# Designing a minibinder against dTDP-4-dehydrorhamnose 3,5-epimerase

The target is dTDP-4-dehydrorhamnose 3,5-epimerase.

Target sequence: MIFTATELPGATVVDLEPRRDERGQFARTWCEREFAAHGLPSRMVQGSVSVNHQAGTLRGMHFQGAPHQEDKLVRCLRGAVWDAIVDLRPESPTYCRWIGVELTESNGRMLLVPKGFAHGFITLTDDAVVSYQMSAFYEPTAERGARHDDPAFDIRWPQPVRQISDKDRSWPDFIPEPGRSPGALERMHP

Starting binder sequence: MRRRLTEAERLYRRARALAERLERRYSRELGYPVSVVVIMGSGPDVAAVVLRVDDGIFTYILRRRR

Predicted starting complex, target first:
Amino acid sequence: MIFTATELPGATVVDLEPRRDERGQFARTWCEREFAAHGLPSRMVQGSVSVNHQAGTLRGMHFQGAPHQEDKLVRCLRGAVWDAIVDLRPESPTYCRWIGVELTESNGRMLLVPKGFAHGFITLTDDAVVSYQMSAFYEPTAERGARHDDPAFDIRWPQPVRQISDKDRSWPDFIPEPGRSPGALERMHP
Amino acid sequence: MRRRLTEAERLYRRARALAERLERRYSRELGYPVSVVVIMGSGPDVAAVVLRVDDGIFTYILRRRR
């Protein structure tokens, strides 16, 4: 697998290395040793899929609160999604900053989402299927979220939202920790 | 019917177009599929187009037009 660092520390794009022949291709999608060698989370304990019927379906932004924080390895098995993550680590130099990456069946691309990040996506095609591997078990009492349009992040989605759950529409405003907002941090003295 | 694109949608389309062009060019020249990734981010309204060729990583930075 090929690992590409992003501007958000620890958030990593992971690309496949397929071996092809006349039948198709074979590619490793998870390797504990390769992840550990790159200083990345190396233990995944739970896997899930989401099936999304309509293009413009948004899910997120989701995370689990401490002590149930999770790393996620996310990939698109069918169709295409635009996957967005927000750094929610108060000590991070990129606190409240985001990135978005296209994950598709055809590119086979994965995104490693570290603990302390919020995660969501918007589907770019009908019938998109997203696969997840997590480093922690689902803990319903630790479930947290923020709205996709929260002004604290100002995520710029690549297309309009067509479908979103009432739950995801109604997450409370994210309140950054005092003195940790991106603007305040950027204007602090050297 | 055409819908007016936002600046973010325009930047994303520009970055995708560059990525597709680089993938086609280098996949053809090298004789195998080349990986190019588009990363959109919140810091200064930029897109990063990251190309990996042989041992090299090349990053193209596109910024939002004002």

All structures and binding outcomes described here are computed rather than measured.

## 1. R16A/M40G

Binder Arg16, on the first helix, forms a salt bridge with target Glu102. Binder Met40, on the first strand, rests against target Trp82 and Gly100 and pairs with the Gly100 backbone. Replacing them with alanine and glycine is predicted to weaken binding greatly, and no reliable bound structure emerges. Lost charge pairing, lost packing or a more flexible strand could each be responsible.

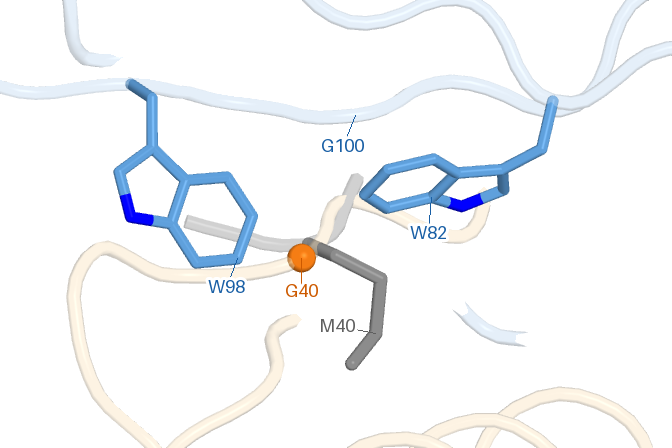
M40G beside target Trp82, Trp98 and Gly100, with the old residue in gray, the new in orange and the target's in blue. These views use one predicted model apiece and draw its polar contacts as dashes; some don't hold up in repeat predictions, and the text doesn't count them.

## 2. E9K

Binder Glu9, on the first helix, lies against target Pro158. Reversing its charge is favored by the calculation, and this variant becomes the incumbent, the design on which further mutations are made. Lys9 only grazes target Trp157 and Pro158. Binder Arg4 settles against target Arg156 despite their like charges, while binder Arg3 and Asp45 lose target Pro160 and Arg156, respectively. These contacts do not readily explain the gain.

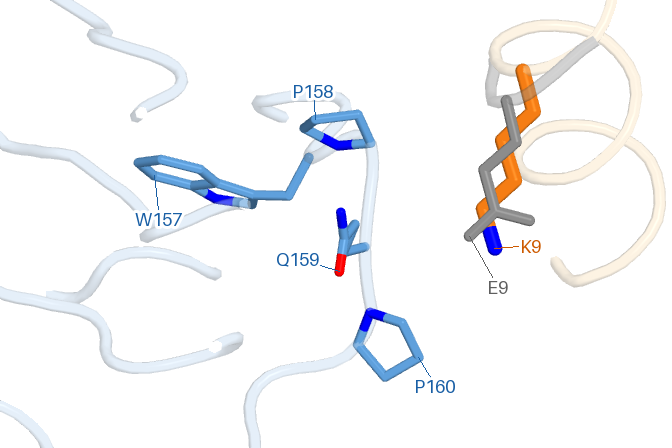
E9K near target Trp157, Pro158, Gln159 and Pro160.

## 3. V36Y

Val36, in a binder loop, hydrogen-bonds through its backbone to target Arg109. Tyrosine here underperforms the incumbent in silico. The backbone bond survives, and contacts shuffle elsewhere: binder Tyr12 gains packing with target Glu102, while binder Arg4 loses it with target Arg156. The ring adds no contact of its own and may suit the loop less well.

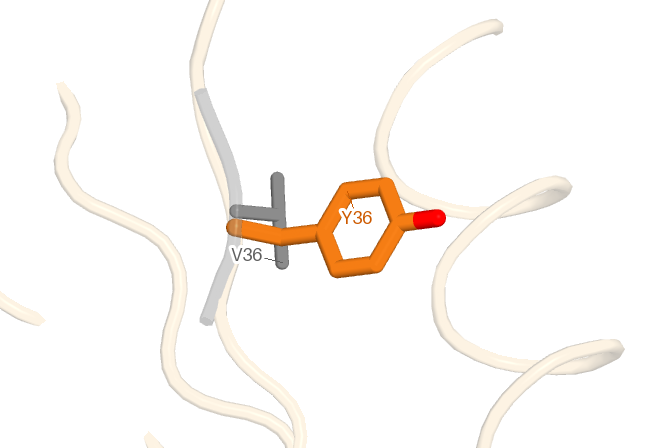
V36Y, with no target residue near enough to be drawn.

## 4. I39N

Ile39, on the binder's first strand, nestles against target Thr6, Ile99 and Val101. Asparagine is expected to hurt severely, and the binder can no longer be placed with confidence. A polar amide probably gives up water on this largely hydrophobic patch without finding hydrogen bonds in return.

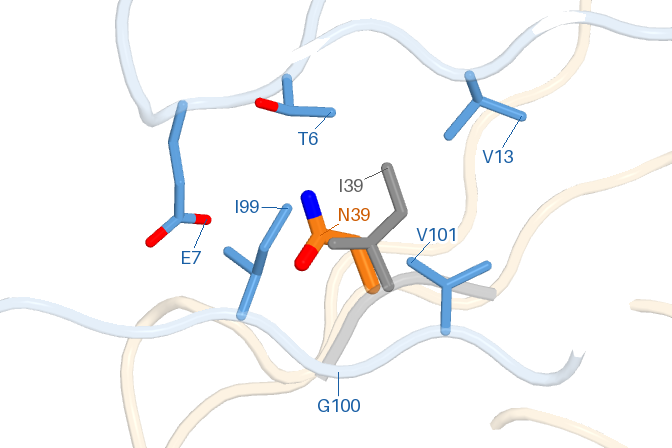
I39N laid onto the earlier design's pose, near target Thr6, Ile99 and Val101.

## 5. P44Y

Binder Pro44, in the loop after the first strand, just brushes target Arg156. The calculation strongly disfavors tyrosine and yields no dependable complex. The aromatic ring may be hard to accommodate in this version of the loop, though so faint an original contact explains little.

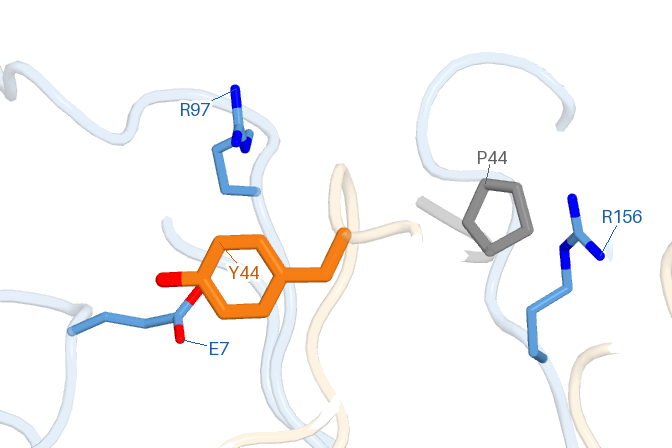
P44Y superimposed on the earlier design's pose, with target Glu7, Arg97 and Arg156.

## 6. V37I/G41P

On the binder's first strand, Val37 contacts target Val13 and Arg109, while Gly41 skims target Glu7, Trp98 and Ile99. The double mutation is predicted to strengthen binding and joins E9K in the incumbent. Ile37 keeps valine's partners and reaches target Thr4, which binder Val50 releases. The backbones of binder Pro41 and Gly43 now hydrogen-bond to target Arg156. Fuller packing, a stiffer backbone or both may account for the gain.

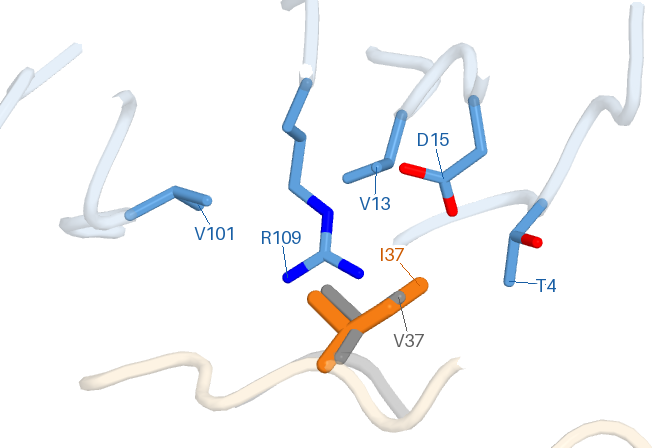
V37I among target Thr4, Val13, Asp15, Val101 and Arg109.

## 7. K9E/I39M/P44G

Binder Lys9 lightly touches target Pro158, binder Ile39 sits on target Ile99 and Val101, and binder Pro44 has no consistent partner. The triple variant outperforms the incumbent in silico and replaces it, undoing E9K.

The restored Glu9 lies against target Pro158 and Pro160, Met39 retains Val101, and Gly44 grazes target Trp98 and Arg156. Binder Val38 gains packing and a backbone hydrogen bond with target Glu102, although binder Ile37 loses target Thr4. Longer strand pairing is a plausible benefit, but no single mutation can be credited.

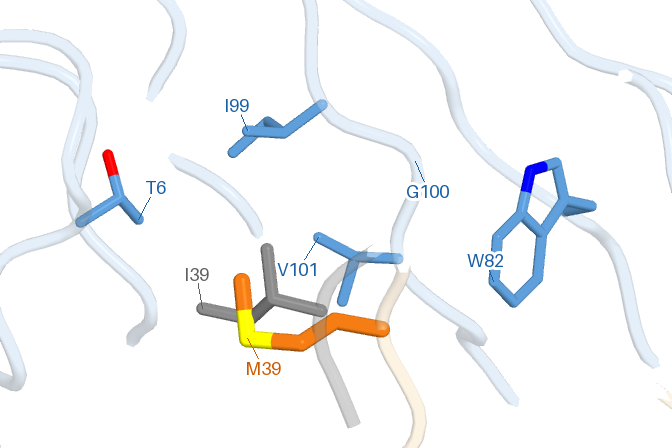
I39M beside target Thr6, Ile99, Gly100 and Val101.

## 8. V36I

Binder Val36 still meets target Arg109 through a backbone hydrogen bond. Lengthening it to isoleucine is predicted to weaken binding sharply. The bond persists, and binder Arg64 comes close to target Arg156, a possible source of repulsion. The local contacts do not explain so large a penalty, but both larger replacements fare worse than valine.

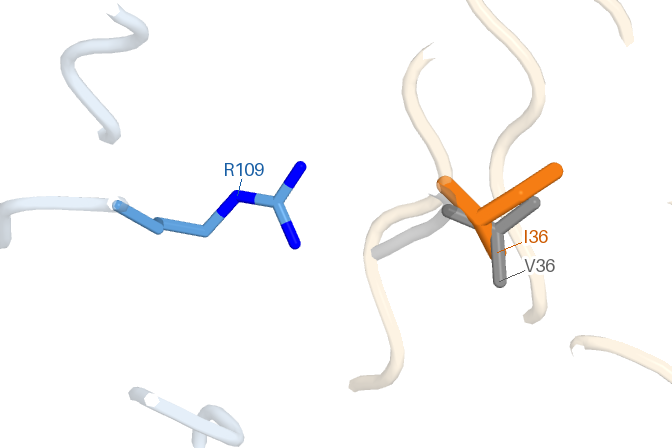
V36I next to target Arg109.

## 9. V38F/M39V

Binder Val38 leans on target Glu102 and pairs with its backbone, and binder Met39 covers target Val101. This variant is heavily disfavored by the calculation, which finds no convincing binding position. Phenylalanine may crowd the paired strands, or valine may be too short for the hydrophobic patch.

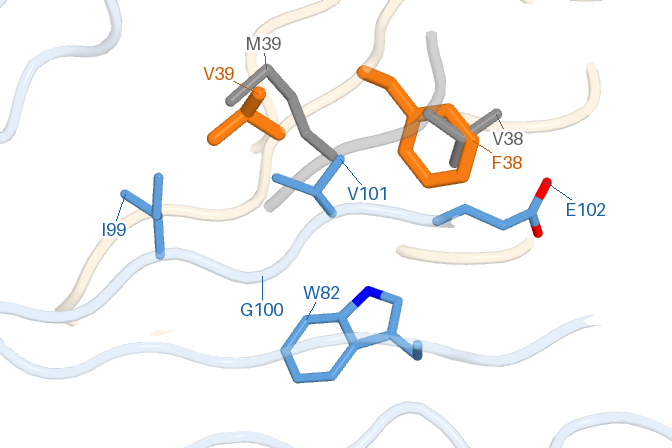
V38F/M39V with target Trp82, Ile99, Val101 and Glu102.

## 10. S42W/R52L

Binder loop residue Ser42 fits against target Arg97 and Trp98, hydrogen-bonding to the latter through both backbone and side chain. Arg52, on the binder's second strand, contacts target Ile2 and hydrogen-bonds to target Thr4. Mutating both is expected to hurt badly, and the binder's placement becomes uncertain. Tryptophan probably cannot fit where serine does, and leucine has no side-chain hydrogen bond donor; either could matter.

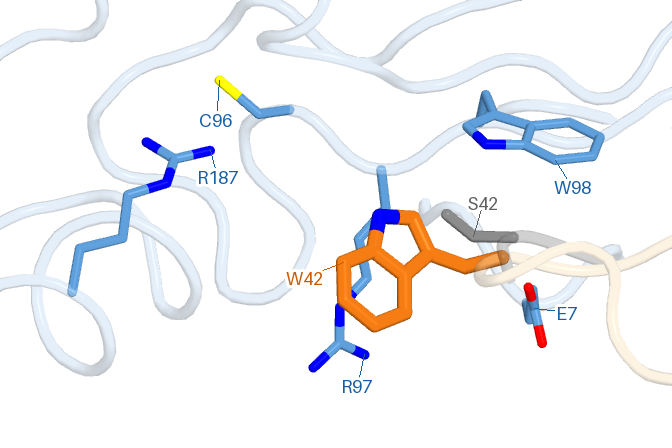
S42W near target Glu7, Cys96, Arg97 and Trp98.

## 11. R2N/R52V

Binder Arg2, in the N-terminal loop, makes no lasting target contact, whereas binder Arg52 engages target Ile2 and Thr4. The variant underperforms by a wide margin in silico, with no trustworthy bound arrangement. Loss of Arg52, shared with the previous variant, is the likelier cause, although neither variant isolates it.

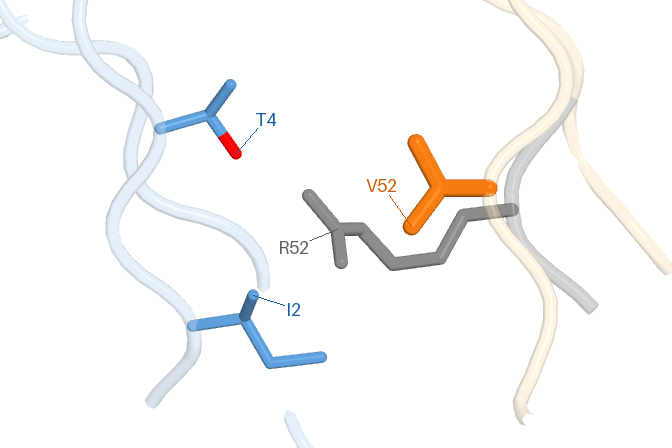
R52V beside target Ile2 and Thr4.

## 12. I37E/V38R

Binder Ile37 rests on target Arg109, and binder Val38 packs and pairs with target Glu102. Giving both positions charged side chains is predicted to weaken binding drastically. No well-defined complex results. The β-branched residues probably support both the strand's shape and its packing, roles that flexible, strongly hydrated side chains fill poorly.

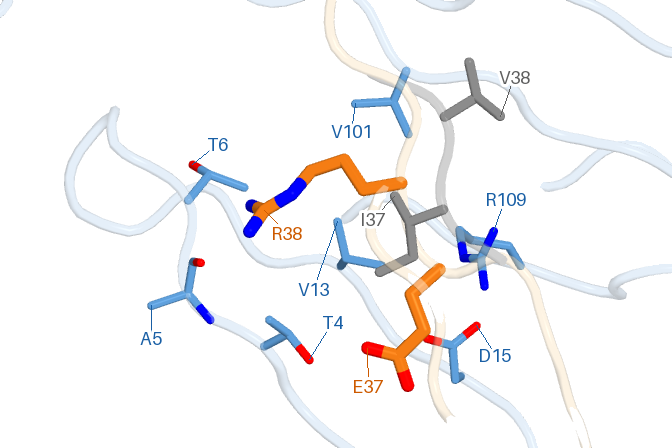
I37E/V38R laid onto the earlier design's pose, near target Thr4, Val13, Asp15 and Arg109.

## 13. G44I

Binder Gly44 makes only glancing contact with target Trp98 and Arg156. Isoleucine leaves predicted binding essentially unchanged, so the incumbent keeps glycine. Ile44 touches target Arg187 and forms a backbone hydrogen bond to Arg156, which also regains its salt bridge with binder Asp45. Meanwhile, binder Ser42 loses a hydrogen bond to Trp98, and binder Ser35 leaves target Asn107. Gains and losses may simply cancel.

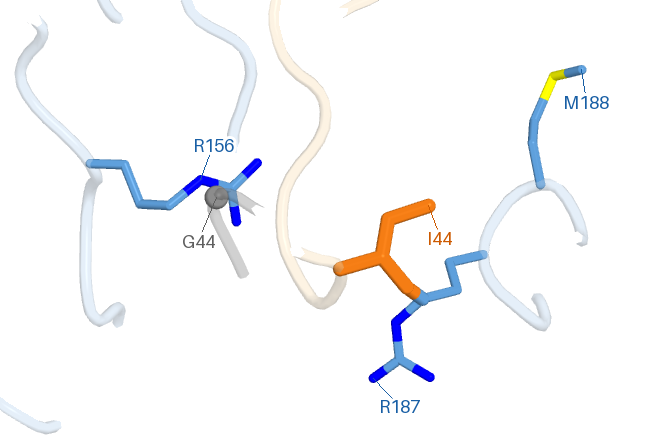
G44I with the old binder laid onto the new pose, near target Arg156, Arg187 and Met188.

## 14. A48K

Ala48, on the binder's second strand, has no regular contact with the target. Lysine is expected to help, and the variant becomes the incumbent. Lys48 forms a salt bridge with target Glu7, while binder Ile37 and Met39 pick up target Thr4 and Ile99, respectively. The long cationic side chain apparently reaches an acid beyond alanine's range and may seat the first strand more snugly.

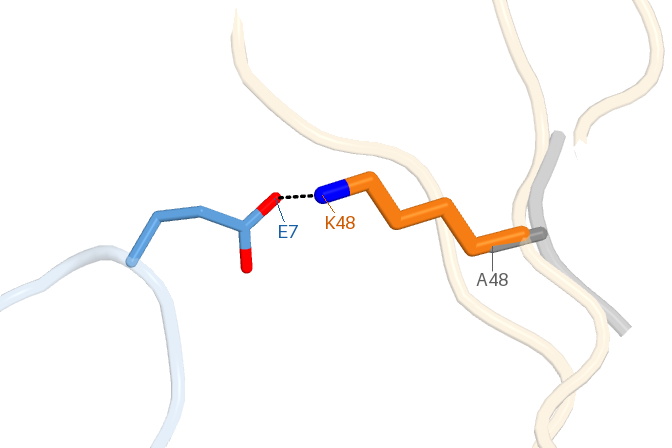
A48K beside target Glu7.

## 15. R3Y/E9P

Binder Arg3, in the N-terminal loop, lies against target Pro160, and binder Glu9 against target Pro158. The calculation strongly disfavors this pair of mutations. Tyr3 finds no stable partner, and Pro9 scarcely reaches Pro158. The binder shifts, its Pro33 leaving target Arg20 and its Val38 leaving target Glu102. Proline lacks a backbone amide hydrogen and may distort the helix, though losing Arg3 could also contribute.

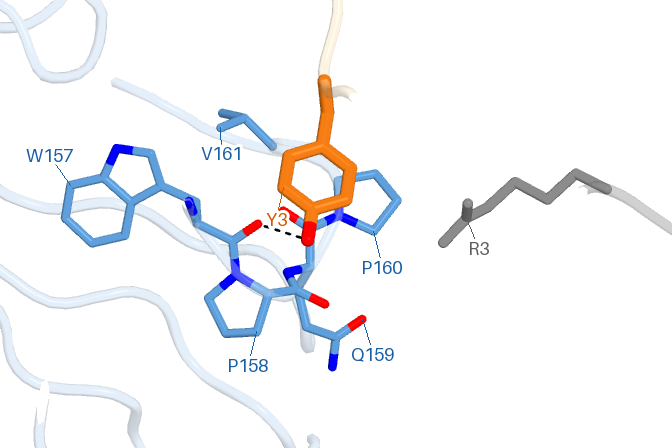
R3Y with the old binder laid onto the new pose, beside target Trp157 through Val161.

## 16. A8L/P33V

Binder helix residue Ala8 skims target Arg156, Trp157 and Pro158, and binder loop residue Pro33 rests on target Arg20. The variant greatly underperforms in silico. Leu8 packs against Arg156 and Trp157, but Val33 hardly meets Arg20. Binder Val38 loses its pairing with target Glu102, and binder Met39 trades target Ile99 for Thr6. Added bulk or a looser loop may unseat the strand, outweighing the new packing.

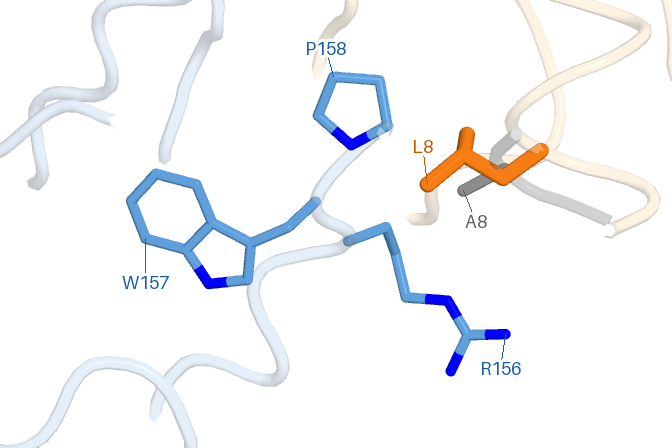
A8L beside target Arg156, Trp157 and Pro158.

## 17. P33I/V38E

Binder Pro33 contacts target Arg20, and binder Val38 lies against target Glu102, backbone paired to backbone. These mutations are predicted to weaken binding substantially, leaving no credible docked structure. Glutamate at position 38 may be repelled by Glu102, and removing proline may relax the loop; the effects cannot be separated.

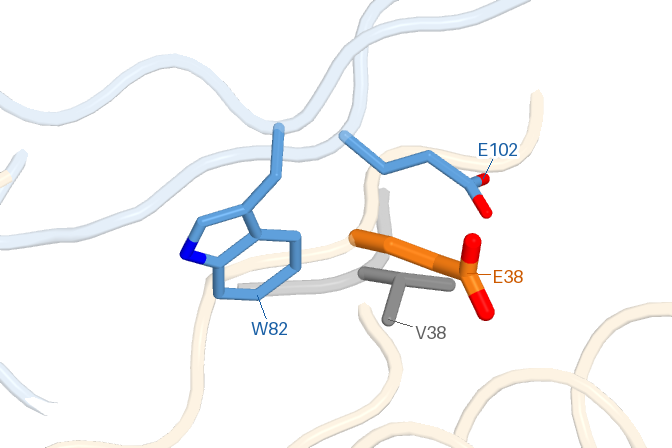
V38E superimposed on the earlier design's pose, with target Trp82 and Glu102.

## What the target wants from a binder

The best design is variant 14, which carries V37I/I39M/G41P/P44G/A48K. It is predicted to bind far better than the starting design, and its interface is modelled with confidence.

Final binder sequence: MRRRLTEAERLYRRARALAERLERRYSRELGYPVSVIVMMPSGGDVAKVVLRVDDGIFTYILRRRR

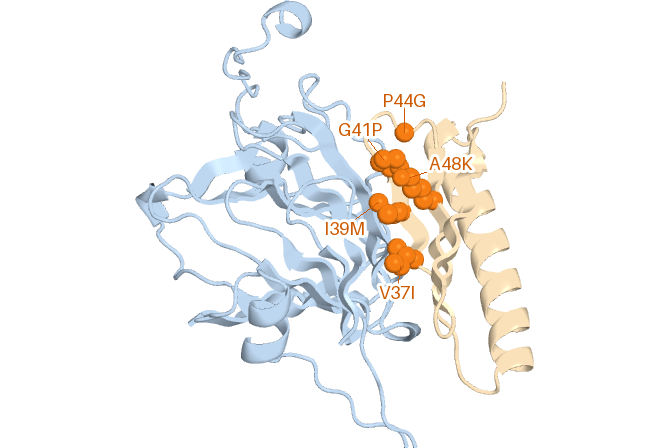
The final complex, with the target pale blue, the binder pale orange and side chains that differ from the start as orange spheres.

The predictions favor a binder whose positions 38, 40 and 42 pair with the backbones of target Glu102, Gly100 and Trp98. Along this strand they favor hydrophobic side chains: isoleucine at 37 against target Thr4, Val13 and Arg109, valine at 38, methionine or isoleucine at 39 over target Ile99 and Val101, and methionine at 40 on target Trp82. Proline at 41 and a small, hydrogen-bonding serine at 42 complete the segment.

Around it, the favored design uses long basic residues: binder Lys48 for target Glu7, Arg16 for target Glu102, and Arg52 for target Ile2 and Thr4. Binder Tyr12 adds packing on target Trp82, and binder Arg3, Glu9 and Pro33 meet target Pro160, Pro158 and Arg20, respectively.

Single mutations argue against enlarging binder Val36, placing a polar amide at 39, or putting tyrosine at 44, where glycine and isoleucine do about equally well. Less certainly, because the mutations come in pairs, the predictions disfavor charge at 37 or 38, aromatic bulk at 38 or 42, proline at 9, and removal of Arg16, Pro33, Met40 or Arg52.